User: The target is Immunity protein 50, from Actinomycetes.

Target sequence: MLVVLELSDDLLRLEPGQIVYLSPLWSGPDAGTWAITVPLAPFSAADRFDPATFRPGTDGPEIVRTAIRGDFIDLPGSDLSALTNRTFDFPINPHPGYIDASIYLGGGHNPVDITRMEFGSAQSLSINVVLHAVFDFTQEGVEIANRSAVLHANLQFEQLD

Starting minibinder, 77 residues: RVEVFLASLSGEPQVSEEDVREAAANADLDELVARIAARVPENVRVYAKRVKDGYIKLSLFNHETGEEQVFFVKIED

Co-folded model of the target and the binder:
Amino acid sequence: MLVVLELSDDLLRLEPGQIVYLSPLWSGPDAGTWAITVPLAPFSAADRFDPATFRPGTDGPEIVRTAIRGDFIDLPGSDLSALTNRTFDFPINPHPGYIDASIYLGGGHNPVDITRMEFGSAQSLSINVVLHAVFDFTQEGVEIANRSAVLHANLQFEQLD
Amino acid sequence: RVEVFLASLSGEPQVSEEDVREAAANADLDELVARIAARVPENVRVYAKRVKDGYIKLSLFNHETGEEQVFFVKIED
Repeated sequence: MLVVLELSDDLLRLEPGQIVYLSPLWSGPDAGTWAITVPLAPFSAADRFDPATFRPGTDGPEIVRTAIRGDFIDLPGSDLSALTNRTFDFPINPHPGYIDASIYLGGGHNPVDITRMEFGSAQSLSINVVLHAVFDFTQEGVEIANRSAVLHANLQFEQLD
Repeated sequence: RVEVFLASLSGEPQVSEEDVREAAANADLDELVARIAARVPENVRVYAKRVKDGYIKLSLFNHETGEEQVFFVKIED
């Protein structure tokens, strides 16, 4: 029996996340770029996925706790003021300038292409963003249907000294 | 010969930068993953992929807590 699991909208509920800027003086490869981490609201695997696919101990726990992580994000400036009320487009992997993003789900680290980020107004150390994401579960052989999503997140700016 | 940079930490560290440097010594990508996987509990999934400029993005994901530790590793030669 083949079951095509769906990452439905009610599972794609984002919790407040983080956005960070890595100094150009940083010696790592991410120097001068931005990164995000956006948790999903935890959900029960047994209620949403076939237990055979998300078995505890081998494929994952009964409660799924995961996040979308994105690296190498080419955004301007060094703080939220450069992002306020602006929209940025990004190519898909592997075209230069793509956001290296993923989500651990269904036993694999699944690629996510973030093709657009629409920022709202910055409020002190936080900013709202709309993420246009394409989830690809085929690369890791995860039996979840690929999909696109438009996701709303609140990001807390992490200041690195 | 081995460069290690912590990219992200959520929660408690699974391994140190020195642990990663030791595991990466004289290793290819598969050996790095295997050596790190041997040092962490089973609920920590270890993943690595090649990224820009010859770096490896190494992820240690605790699938029980959702906490993740990410490194960029460069193994020269």

Where does the binder sit?

Reply: Its four strands face a site that includes target Arg69, Asp71, Asp100, Tyr104 and His109 in strands, and Trp26 through Asp30, Pro61, Arg65, Thr66 and Phe72 in loops. All structures and outcomes here are computed predictions, not measurements, and real binding may differ. Each variant is built on and compared with the incumbent, the best design so far.

User: Binder Phe5, in the first strand, rests on target Ser27, Gly28 and Pro29; Tyr47, in the second, meets target His109. Rate F5Y with Y47E as positive, negative or null for affinity.

Reply: Null, most likely, so the start remains the incumbent. Binder Tyr5 hydrogen-bonds to the backbone of target Ser27, and Glu47 to target His109. Hydrogen bonds lost elsewhere and repulsion from target Glu140 may cancel these gains.

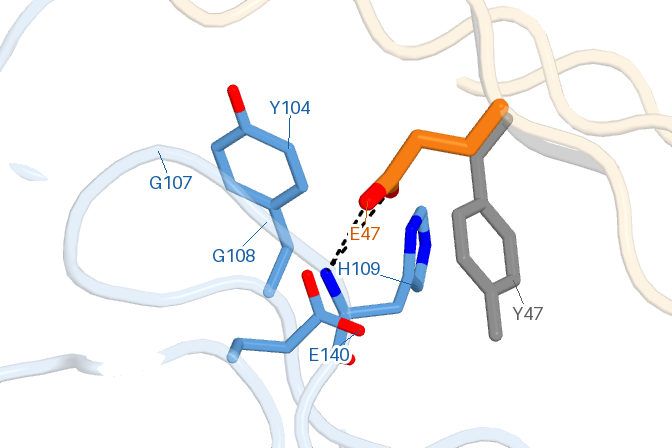
Y47E with target His109 and Glu140; the old side chain is gray, the new one orange and target residues blue. Dashes in these pictures mark polar contacts in a single prediction; the discussion ignores those that don't recur across predictions.

User: Binder loop residue Glu42 has no stable contact, while Phe72, in its fourth strand, touches target Pro29, Asp30, Asp71 and Phe72. What happens to binding with E42Q and F72Y?

Reply: It is predicted to go down. Gln42 stays unengaged, Tyr72 loses target Asp71, and binder Val51 leaves target Phe72. The added hydroxyl may fit poorly, though neither change is isolated.

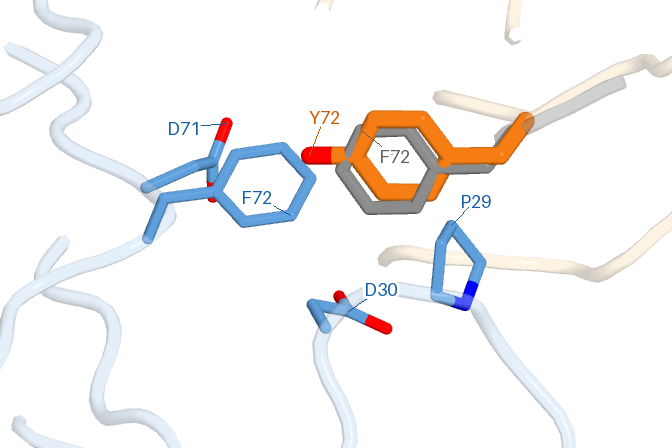
F72Y with target Pro29, Asp30, Asp71 and Phe72.

User: Binder Phe5 lies along the target's Ser27 loop, and third-strand Lys57 forms salt bridges with target Asp71 and Asp100. In what direction, if any, would F5M with K57R move binding?

Reply: Sharply downward, in the prediction. Met5 loses target Pro29; Arg57 keeps target Asp71 but loses Asp100 and approaches Arg69, whose hydrogen bond to binder Ser8 disappears. Disrupted charge pairing is a plausible cause, but Met5 may contribute.

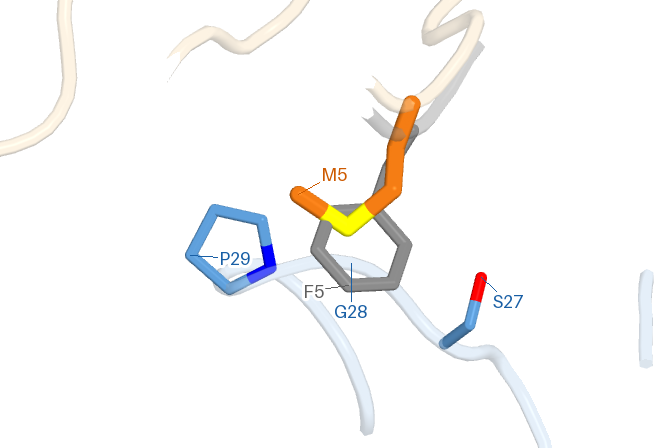
F5M with target Ser27, Gly28 and Pro29.

User: Binder Phe61, in the third strand, sits against target Thr66 and Tyr104. Would F61L hurt the binder's grip?

Reply: Yes, it is expected to weaken binding greatly. Leu61 retains only target Tyr104, and binder Ser59 loses its hydrogen bond to target His109. A flat ring probably covers this surface better than a smaller, branched side chain.

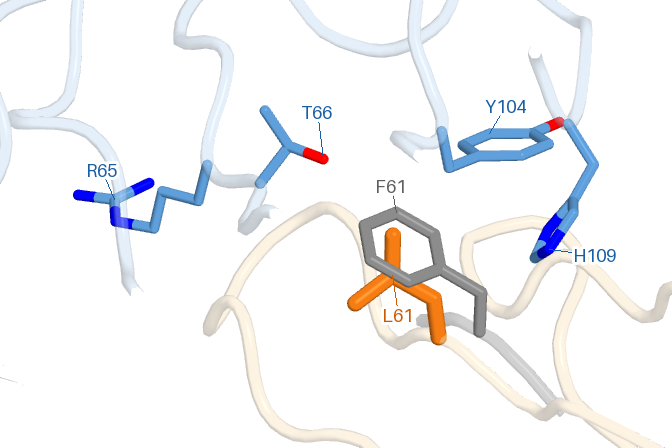
F61L with target Thr66, Tyr104 and His109.

User: Binder Lys49, in the second strand, forms a salt bridge with target Asp100. What's the likely effect of K49M?

Reply: A large predicted loss in binding. Met49 finds no lasting partner, and binder Lys57 loses its hydrogen bond to the backbone of target Asp100. Methionine is similarly long but neutral, which suggests the charge matters.

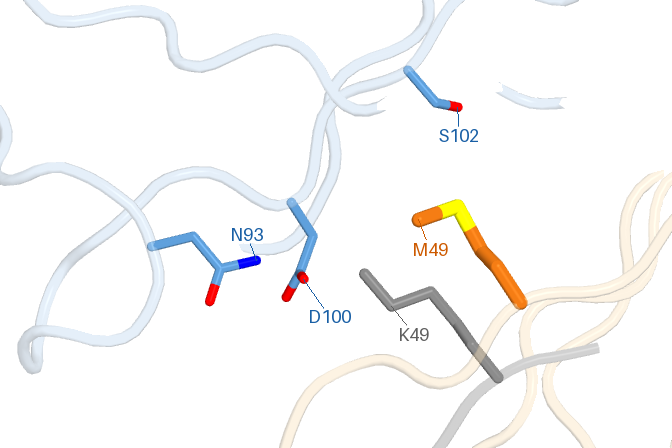
K49M with target Asn93, Asp100 and Ser102.

User: Binder Ala7, in the first strand, grazes target Asp30 and Arg69; binder Phe72 contacts target Pro29, Asp30, Asp71 and Phe72. Thinking about A7Q with F72I. Worth it?

Reply: Probably not; binding is predicted to fall steeply. Gln7 hydrogen-bonds to target Asp30, but Ile72 reaches neither aspartate. Isoleucine's branched shape may fit badly, although the changes cannot be separated.

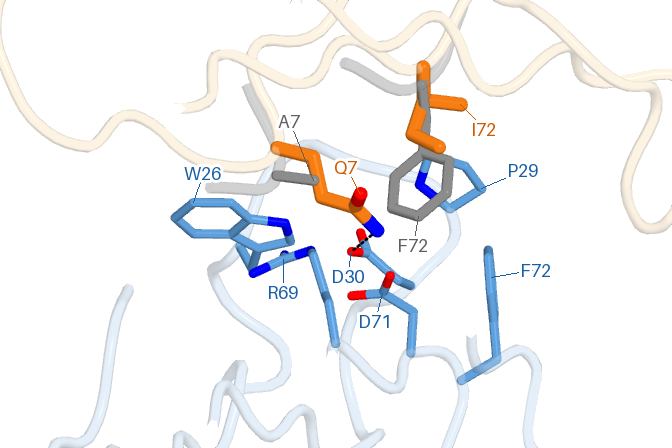
F72I and A7Q with target Pro29, Asp30, Arg69 and Phe72.

User: Binder Phe72 touches those two acidic target residues, Asp30 and Asp71. Rate F72R as positive, negative or null for affinity.

Reply: Strongly negative, by prediction. Arg72 forms salt bridges with both, yet binder Val51 loses target Phe72, and binder His63 loses target Pro61. The new bridges may not repay the cost of stripping water from a charge beside nonpolar rings.

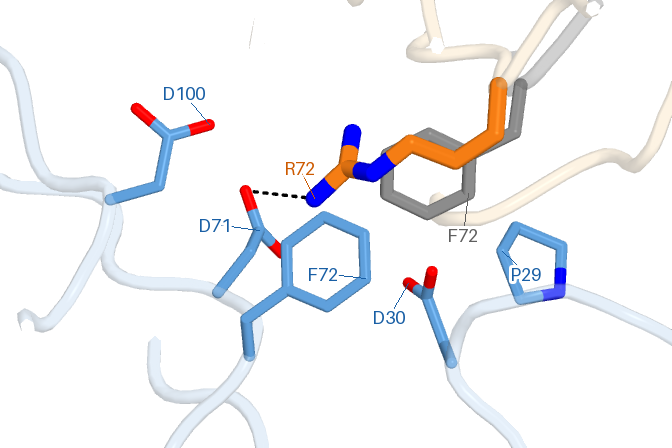
F72R with target Pro29, Asp30, Asp71 and Phe72.

User: Binder Gly66, in the fourth strand, only brushes target Arg65. What happens to binding in the G66Y variant?

Reply: It is predicted to drop a long way. Tyr66 spreads over target Pro61, Val64, Arg65 and Thr66 and hydrogen-bonds to the Ile63 backbone, while binder Phe61 loses target Thr66. Glycine's small size or backbone freedom may matter more than added contacts.

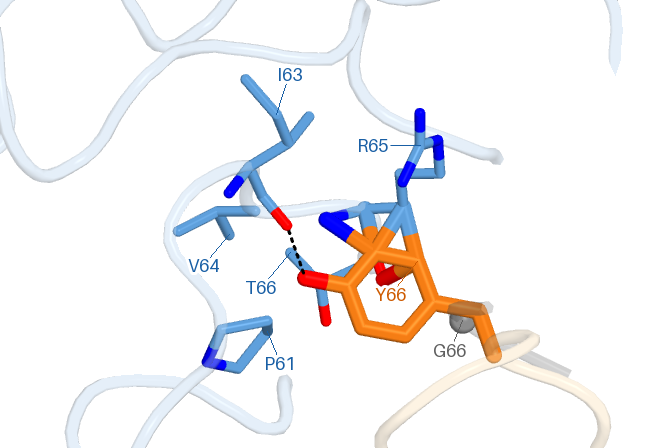
G66Y with target Pro61, Ile63, Arg65 and Thr66.

User: Binder Tyr47 leans on target His109. In what direction, if any, would Y47H move binding?

Reply: Upward, as modelled, and this variant becomes the incumbent. His47 also rests against target His109. The smaller ring may fit more comfortably, but the contacts do not explain the gain.

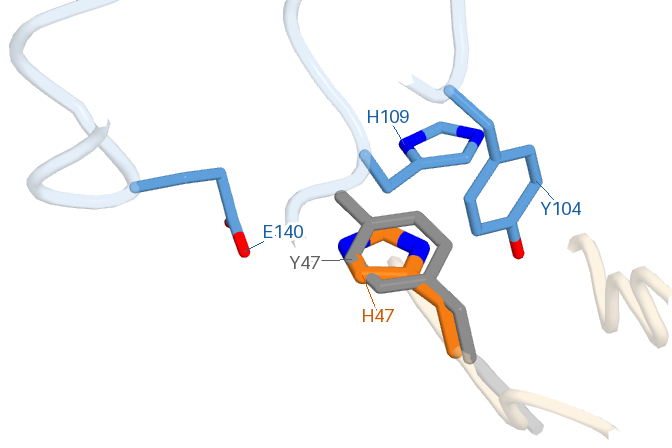
Y47H with target Tyr104, His109 and Glu140.

User: In the binder's third strand, Tyr55 touches target Pro29, and Phe61 touches target Thr66 and Tyr104. Would Y55F with F61M hurt the grip?

Reply: Yes, weaker binding is expected. Phe55 keeps target Pro29, while Met61 holds only target Tyr104. Given F61L, losing the ring is the likelier cause, though this pair does not prove it.

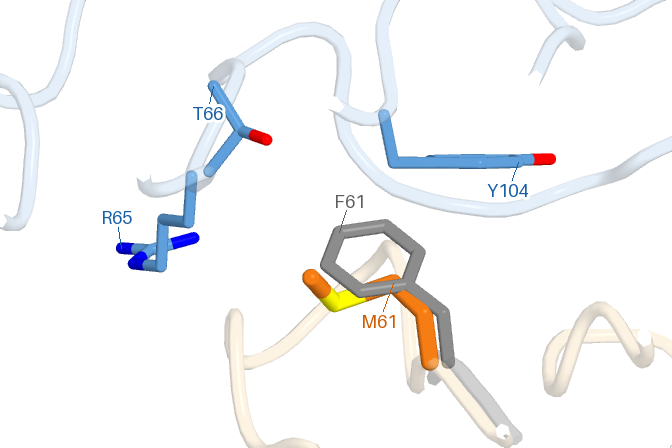
F61M with target Arg65, Thr66 and Tyr104.

User: Binder Phe5 covers target Ser27 through Pro29, and binder loop residue His63 meets target Gly60 and Pro61. What's the likely effect of F5L with H63Q?

Reply: A predicted gain in binding, so both join His47 in the incumbent. Leu5 switches to target Trp26, and Gln63 keeps target Pro61. Binder Lys49 gains a hydrogen bond to target Tyr98, though some contacts elsewhere lapse. Leucine against tryptophan may be a better hydrophobic match, but the credit belongs to the pair.

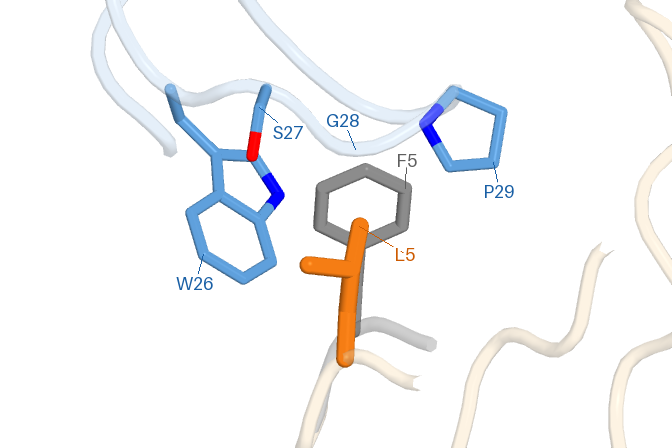
F5L with target Trp26, Ser27, Gly28 and Pro29.

User: Binder Phe61 still lies on target Thr66 and Tyr104. Thinking about F61R. Worth it?

Reply: Probably not; a large fall in binding is predicted. Arg61 keeps only target Tyr104, which loses its hydrogen bond from binder Ser59, and binder Val70 leaves target Arg69. A flexible, charged chain seems a poor substitute for the ring.

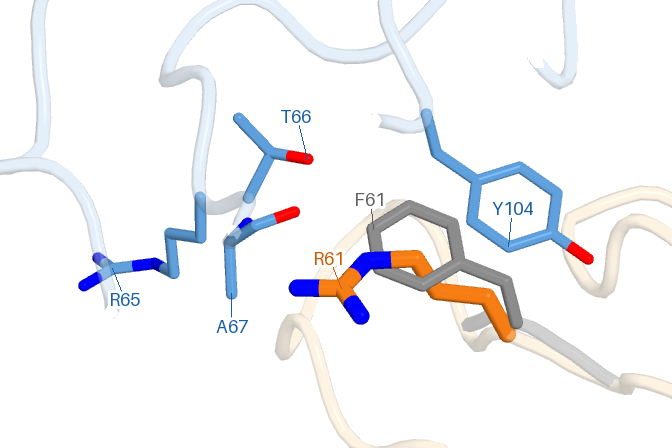
F61R with target Arg65, Thr66 and Tyr104.

User: Binder Leu6, in the first strand, skims target Trp26, and the backbone of binder loop residue Glu64 hydrogen-bonds to target Arg65. Rate L6M with E64Q as positive, negative or null.

Reply: Null is the prediction, and the incumbent stays. Met6 remains peripheral, and Gln64 loses the hydrogen bond, making only faint contact with target Pro61 and Arg65. That bond may contribute little.

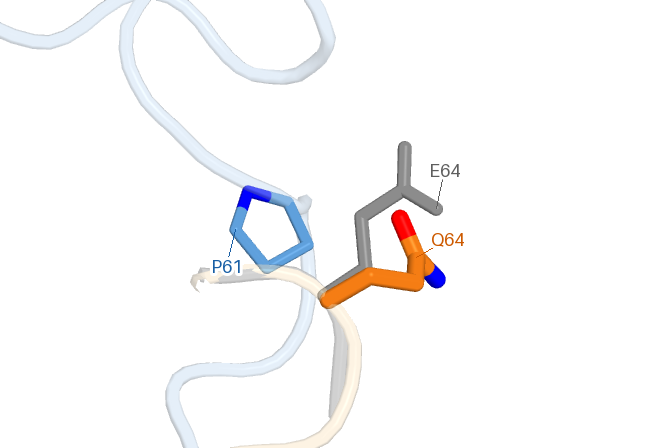
E64Q with target Pro61.

User: Binder Lys52, in the second strand, lies against target Pro29 and Phe72. What happens to binding with K52A?

Reply: It is expected to stay put, so Lys52 is retained. Ala52 hardly reaches target Pro29, suggesting that the lysine's contacts are dispensable.

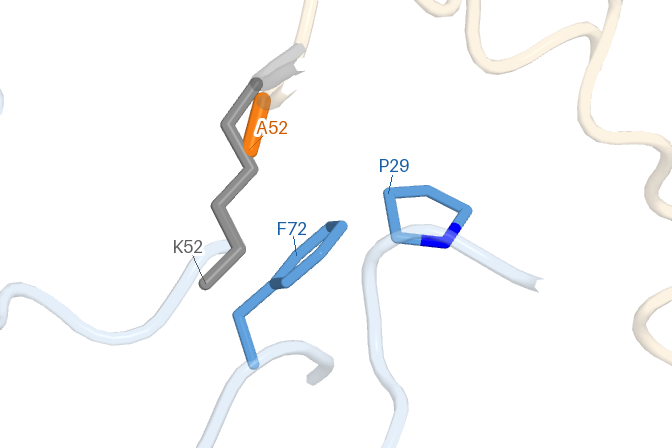
K52A with target Pro29 and Phe72.

User: Binder Phe72 now contacts target Pro29, Asp30 and Phe72. In what direction, if any, would F72M move binding?

Reply: Neither way; predicted binding is about level, and the incumbent stands. Met72 loses target Asp30 but keeps Pro29 and Phe72. Its pliable, nonpolar chain can probably mould itself to those rings.

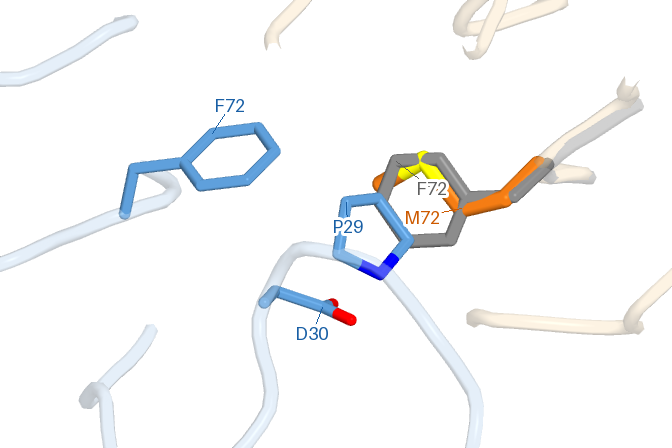
F72M with target Pro29, Asp30 and Phe72.

User: Binder Arg45, in the second strand, rests on target Tyr104, and binder Gly66 just reaches target Arg65. Would R45E with G66P hurt the grip?

Reply: Yes, modelled binding is much weaker. Glu45 touches target Tyr104 and Gly107, and Pro66 touches target Arg65, but binder Ser59, Gln63 and Glu64 lose contacts. Proline may distort the strand and adjoining loop, and the charge reversal could also contribute.

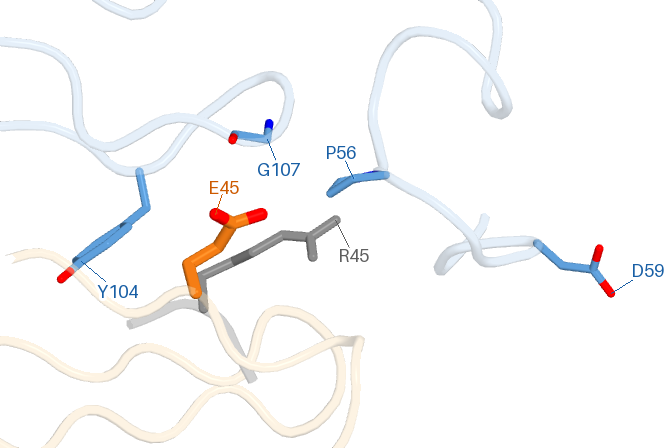
R45E with target Asp59, Tyr104 and Gly107.

User: Binder Ser8, in the first strand, hydrogen-bonds to target Arg69; Leu60, in the third, grazes target Tyr104. Thinking about S8Y with L60W. Worth it?

Reply: Probably not; binding is predicted to fall. Neither new ring settles against the target, and binder Leu5 loses target Trp26. The missing hydrogen bond, the extra bulk or both may be responsible.

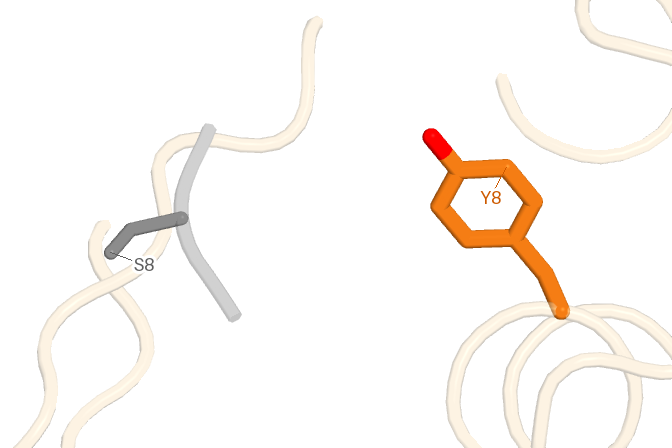
S8Y, with the old binder laid onto the new pose.

User: Binder Tyr55 meets target Pro29, and binder Phe61 meets target Thr66 and Tyr104. Rate Y55Q with F61Y as positive, negative or null.

Reply: Null, as computed, so neither is carried forward. Gln55 still touches target Pro29. Tyr61 loses target Thr66 but keeps Tyr104 and hydrogen-bonds to the Arg65 backbone. The retained ring and new bond may offset the losses, which include the bond from binder Lys49 to target Tyr98.

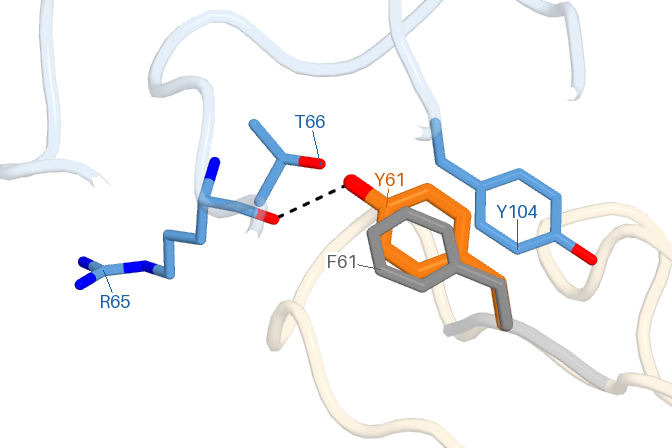
F61Y with target Arg65, Thr66 and Tyr104.

User: Which design is best overall?

Reply: The incumbent carrying F5L, Y47H and H63Q. It is predicted to bind far better than the start, with a confidently modelled interface.

Its sequence: RVEVLLASLSGEPQVSEEDVREAAANADLDELVARIAARVPENVRVHAKRVKDGYIKLSLFNQETGEEQVFFVKIED

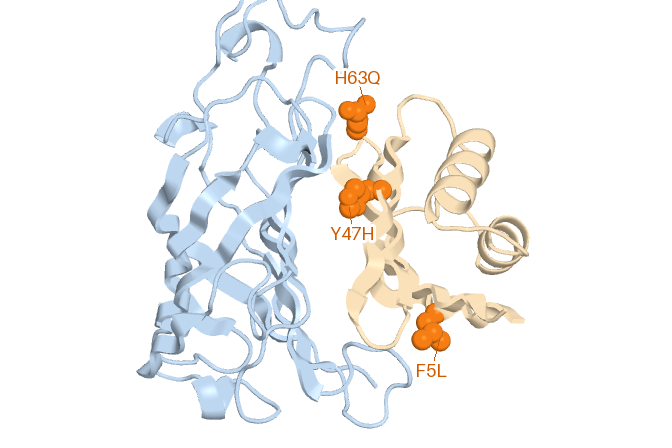
The whole final complex, target pale blue and binder pale orange, with side chains that differ from the start as orange spheres.

User: What does this target want from a binder?

Reply: The predictions favor lysines at binder positions 49 and 57, facing target Asp100 and Asp71, with largely nonpolar contacts nearby. They favor an aromatic ring at 61 against target Tyr104, and phenylalanine or methionine at 72 against target Pro29 and Phe72. Histidine suits position 47, beside target His109. Leucine at 5 and glutamine at 63 are favored together, meeting target Trp26 and Pro61. Binder Ser8 seems worth keeping for its bond to target Arg69, while positions 6, 52, 55 and 64 look more tolerant.

They argue against neutralizing binder Lys49, removing the ring at 61, putting arginine at 72 or adding bulk at 66, even where the change brings new contacts.